# Shaping an antibody against an archaeal UPF0235 protein

How does an antibody grip a surface where charged and oily side chains lie side by side? Covering oily groups frees water, but covering a charge is costly unless a partner replaces the water it loses. That is the problem at this site on the archaeal UPF0235 protein ENN11_01665.

Target: MYSKAISETGDGVLIDVMVVPNSKETAMEWDPWRSRVRVKVRARPAKGKANEEVVEVFSSVGPSRIIRGHRSREKTVLIEASPDEVTSFLASYLQKS

Starting antibody Fv: VH: QVQLQESGPGLVAPSQSLSITCTVSGFSLTSSAVNWVRQPPGKGLEWLGMITKADDKLYNSALKSRLSISKDNSKSQVFLKMNSLHTDDTARYYCARSSDQGMDYWGQGTTVTVSS VL: DIVLTQSPASLSASVGETVTITCRASGNIFRDLAWYQQKQGKSPQLLVYYASKLADGVPSRFSGSGSGTQYSLKINSLQPDDFGSYYCQHQFIFPFTFGGGTKLEIK

Every structure and binding effect here is computed, not measured. HC and LC mark the antibody's heavy and light chains, each numbered sequentially; residues without either label belong to the target. Each design modifies the incumbent, the best so far. The first incumbent is the starting antibody, which has no reliably modelled pose.

## Design 1

Q: What happens with HC Asp100 to Tyr, LC Asp32 to Pro and LC Phe92 to Met?

A: The design is predicted to bind more weakly. Two negative charges leave the binding loops, but with no dependable pose before or after, contacts cannot explain the loss.

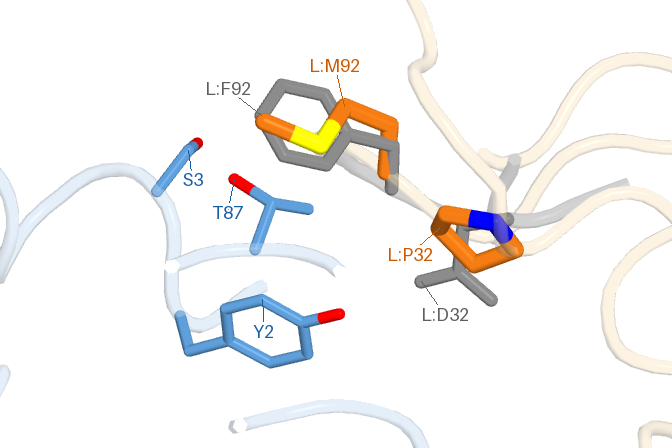
An overlay shows LC Phe92 to Met and LC Asp32 to Pro with target Tyr2, Ser3 and Thr87 (old side chains gray, new orange, target blue). These views use one predicted model apiece and draw its polar contacts as dashes; the text counts only contacts that most of the models share.

## Design 2

Q: How do LC Tyr50 to Gln and LC Phe92 to Ile fare?

A: They are predicted to diminish binding. Two aromatic rings go, and the antibody's placement remains uncertain.

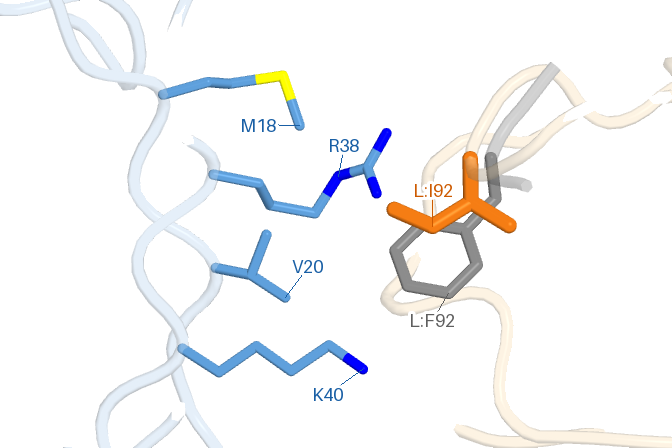
LC Phe92 to Ile appears with target Met18, Val20, Arg38 and Lys40.

## Design 3

Q: What about HC Asp56 to Asn, HC Leu58 to Gly and LC Phe96 to Ile?

A: The combination is computed to be unfavorable. It removes a charge and trims two hydrophobic side chains, again with no trustworthy pose to interpret. The starting antibody stays.

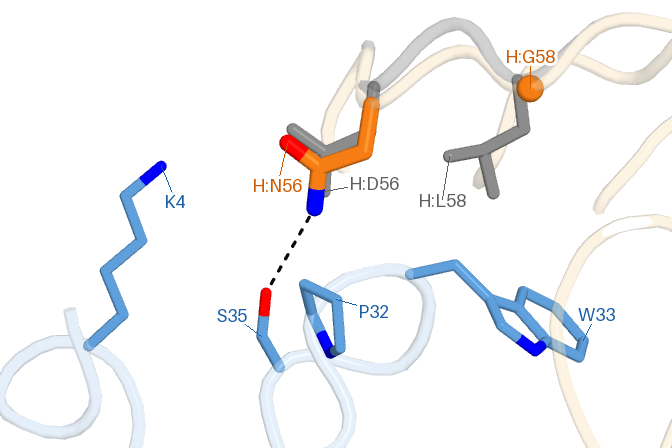
An overlay shows HC Asp56 to Asn and HC Leu58 to Gly with target Lys4, Pro32, Trp33 and Ser35.

## Design 4

Q: What comes of HC Thr52 to Asn with LC Phe92 to Tyr?

A: The pair is predicted to boost binding and becomes the incumbent. A credible pose emerges, with HC Asn52 hydrogen-bonding to the backbone of Pro32. LC Tyr92 rests against Arg38, bonds to it through its own backbone, and hydrogen-bonds to Lys40. Tyrosine adds a hydroxyl to the ring, plausibly suiting this charged patch, though either mutation could be responsible.

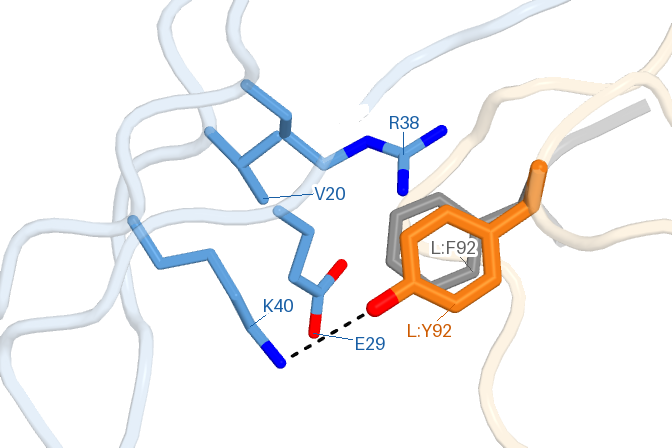
LC Phe92 to Tyr is drawn with target Val20, Glu29, Arg38 and Lys40.

## Design 5

Q: How does binding respond to LC Tyr92 to Asn and LC Phe96 to Val?

A: The modelled interaction is essentially unchanged, so the incumbent stays. LC Asn92 keeps the backbone bond to Arg38 and trades ring packing and the Lys40 bond for another Arg38 hydrogen bond. LC Val96 holds Trp33 but loses Pro32. Gains elsewhere, including HC Trp47 against Trp33, may offset the losses.

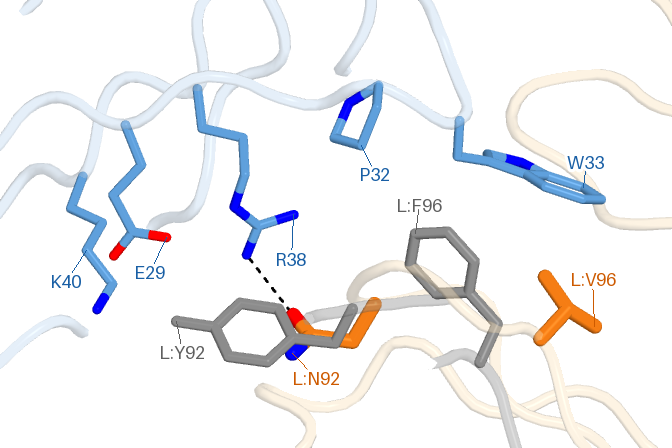
LC Tyr92 to Asn and LC Phe96 to Val appear with target Glu29, Pro32, Trp33, Arg38 and Lys40.

## Design 6

Q: And LC Tyr50 to Asn with LC Phe96 to Leu?

A: The design is predicted to bind far more weakly and has no dependable pose. In the incumbent, LC Tyr50 lies against Met18 and Arg73, and LC Phe96 against Pro32 and Trp33. Since design 5 tolerates a smaller LC residue 96, losing the tyrosine is the likelier cause.

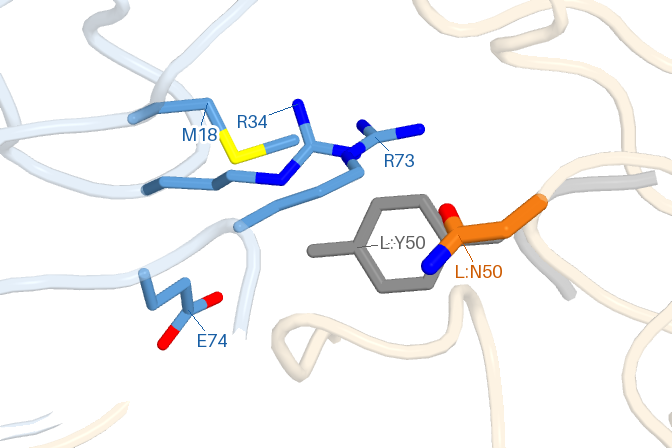
LC Tyr50 to Asn is shown with target Met18, Arg34, Arg73 and Glu74.

## Design 7

Q: What follows from HC Leu58 to Phe, HC Gln101 to Glu and LC Gln91 to Leu?

A: The modelled interaction gets stronger, and all three carry forward. The contacts do not explain why. HC residue 58 loses Pro32, HC Glu101 has no lasting partner, and LC Leu91 still meets Trp33 but drops a backbone bond to Arg34.

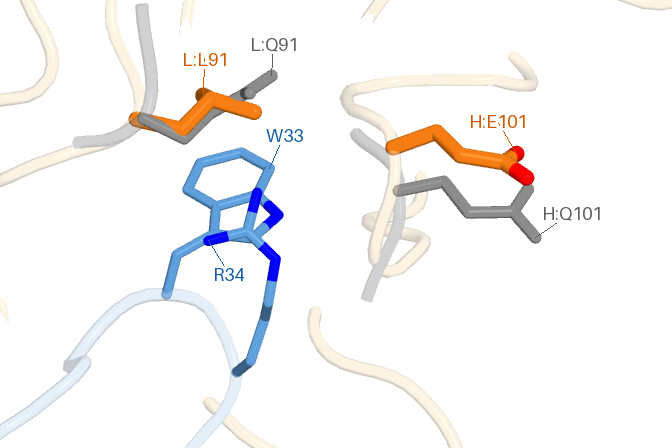
LC Gln91 to Leu and HC Gln101 to Glu appear with target Trp33 and Arg34.

## Design 8

Q: What do HC Asp100 to Ser, LC Asp32 to Glu and LC Leu91 to Tyr do?

A: They are predicted to boost binding greatly, giving a new incumbent with a shifted pose. HC Ser100 keeps the backbone bond to Arg34 without placing a negative charge beside Glu74. The longer LC Glu32 forms salt bridges to both Arg34 and Arg73, where aspartate reaches only Arg34. LC Tyr91 trades packing on Trp33 for a backbone hydrogen bond, and HC Glu101 now pairs with Arg73. Better charge matching probably contributes, though no mutation is isolated.

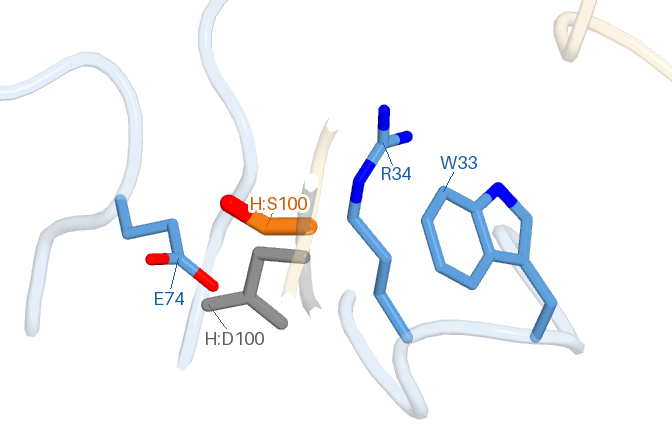
HC Asp100 to Ser is drawn with target Trp33, Arg34 and Glu74.

## Design 9

Q: What is the effect of HC Ser100 to Val, LC Tyr50 to Pro and LC Tyr92 to Met?

A: The modelled interaction gets much weaker, and the pose becomes unreliable. The replaced residues contact Arg34 (HC Ser100), Arg73 (LC Tyr50), and Glu29, Arg38 and Lys40 (LC Tyr92). Three nonpolar replacements may suit these charged neighbours poorly.

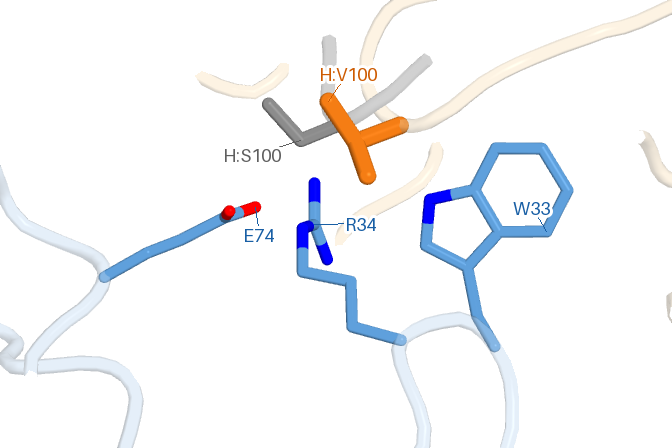
HC Ser100 to Val is shown with target Trp33, Arg34 and Glu74.

## Design 10

Q: How about HC Ser99 to Thr, HC Glu101 to Asp and LC Tyr91 to Leu?

A: The set is computed to be strongly unfavorable. HC Asp101 keeps the charge but seems too short for the Arg73 salt bridge. LC Leu91 packs against Trp33 without the backbone bond, while HC residue 99 only grazes Trp33 either way.

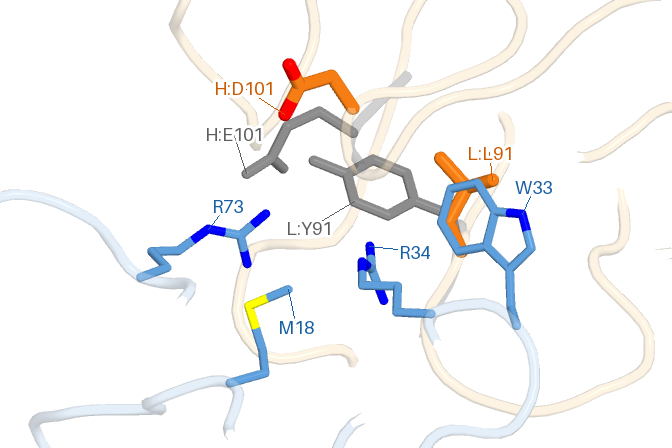
HC Glu101 to Asp and LC Tyr91 to Leu appear with target Met18, Trp33, Arg34 and Arg73.

## Design 11

Q: What results from HC Glu101 to Ser, LC Tyr91 to Leu and LC Phe94 to Thr?

A: They are predicted to diminish binding sharply, leaving no credible pose. Serine cannot form the Arg73 salt bridge, and the two lost rings belong to residues contacting Trp33. Any of these losses could matter.

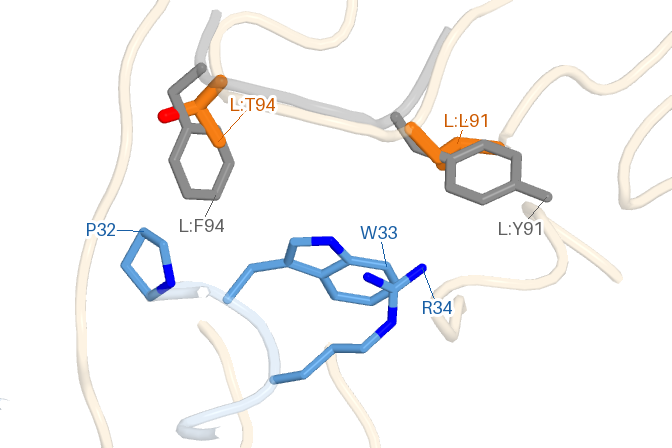
An overlay shows LC Tyr91 to Leu and LC Phe94 to Thr with target Pro32, Trp33 and Arg34.

## Design 12

Q: Where do HC Ala33 to Gly, LC Tyr50 to Ser and LC Tyr92 to Ile lead?

A: This design is predicted to bind much more weakly, with its placement uncertain. HC Ala33 only brushes Trp33, so suspicion falls on losing the tyrosines against Arg73 and Arg38.

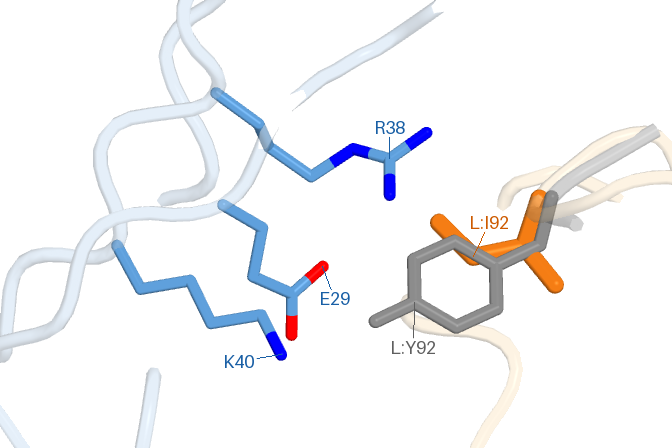
An overlay shows LC Tyr92 to Ile with target Glu29, Arg38 and Lys40.

## Design 13

Q: What happens with LC Ile93 to Tyr and LC Phe94 to Ile?

A: The design is predicted to bind more tightly and becomes the incumbent. LC residue 93 loses its faint touch on Arg38, while LC Ile94 keeps Trp33 and releases Pro32. LC Glu32 no longer sits close to the like-charged Asp31, which may help, but the mutated residues' own contacts offer no explanation.

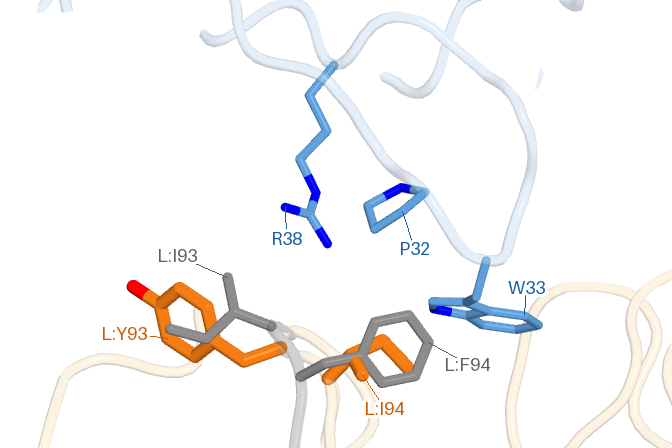
LC Ile93 to Tyr and LC Phe94 to Ile appear with target Pro32, Trp33 and Arg38.

## Design 14

Q: How do LC Phe30 to Tyr, LC Tyr91 to Leu and LC Ile94 to Thr compare?

A: The modelled interaction gets far weaker. LC Tyr30 preserves the packing on Val20 and Lys40, so the trouble more likely lies at Trp33. There LC Leu91 lacks the backbone bond, and the smaller, more polar LC Thr94 loses contact.

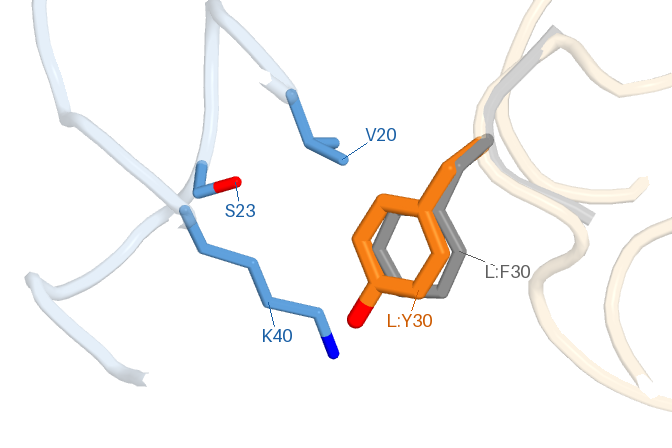
LC Phe30 to Tyr is drawn with target Val20, Ser23 and Lys40.

## Design 15

Q: What about HC Asp56 to Gln with HC Ser99 to Thr?

A: The pair is computed to be unfavorable. Neutral HC Gln56 exchanges a salt bridge with Lys4 for packing and a hydrogen bond at Trp30, apparently a poor trade. HC residue 99 makes only glancing contacts before and after.

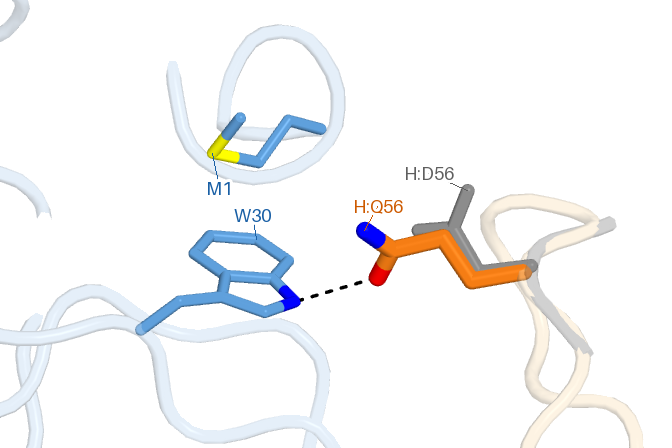
An overlay shows HC Asp56 to Gln with target Met1 and Trp30.

## What this target wants

Design 13 is the overall best, carrying the mutations retained from designs 4, 7, 8 and 13. It has a confidently modelled interface and is predicted to bind far more tightly than the start.

Final antibody: VH: QVQLQESGPGLVAPSQSLSITCTVSGFSLTSSAVNWVRQPPGKGLEWLGMINKADDKFYNSALKSRLSISKDNSKSQVFLKMNSLHTDDTARYYCARSSSEGMDYWGQGTTVTVSS VL: DIVLTQSPASLSASVGETVTITCRASGNIFRELAWYQQKQGKSPQLLVYYASKLADGVPSRFSGSGSGTQYSLKINSLQPDDFGSYYCQHYYYIPFTFGGGTKLEIK

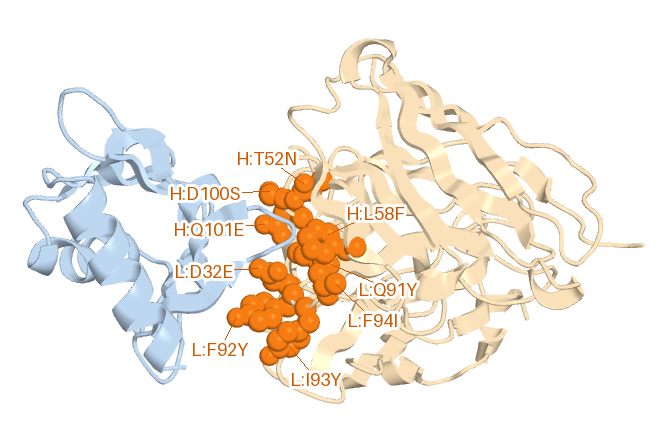
The final complex shows the target in pale blue, the antibody in pale orange and the mutated side chains as orange spheres.

The predictions favor a hydrophobic pocket around Trp33, built from HC Met50, HC Phe58, LC Tyr91, LC Ile94 and LC Phe96, with HC Asn52 hydrogen-bonding to the backbone of that target loop. They favor acids that reach the basic residues: LC Glu32 for Arg34 and Arg73, HC Glu101 for Arg73, and HC Asp56 for Lys4. Beside Glu74, small neutral HC Ser100 fits. Aromatic rings cover the long charged side chains, with LC Tyr50 on Arg73, LC Phe30 on Lys40 and Val20, and LC Tyr92 on Arg38, where asparagine also appears tolerable.

The predictions argue against replacing LC Tyr50, shortening HC Glu101, neutralizing HC Asp56, returning LC Tyr91 to leucine, or placing threonine at LC 94 or a nonpolar aliphatic side chain at LC 92. Because every design combines mutations, these preferences remain inferences.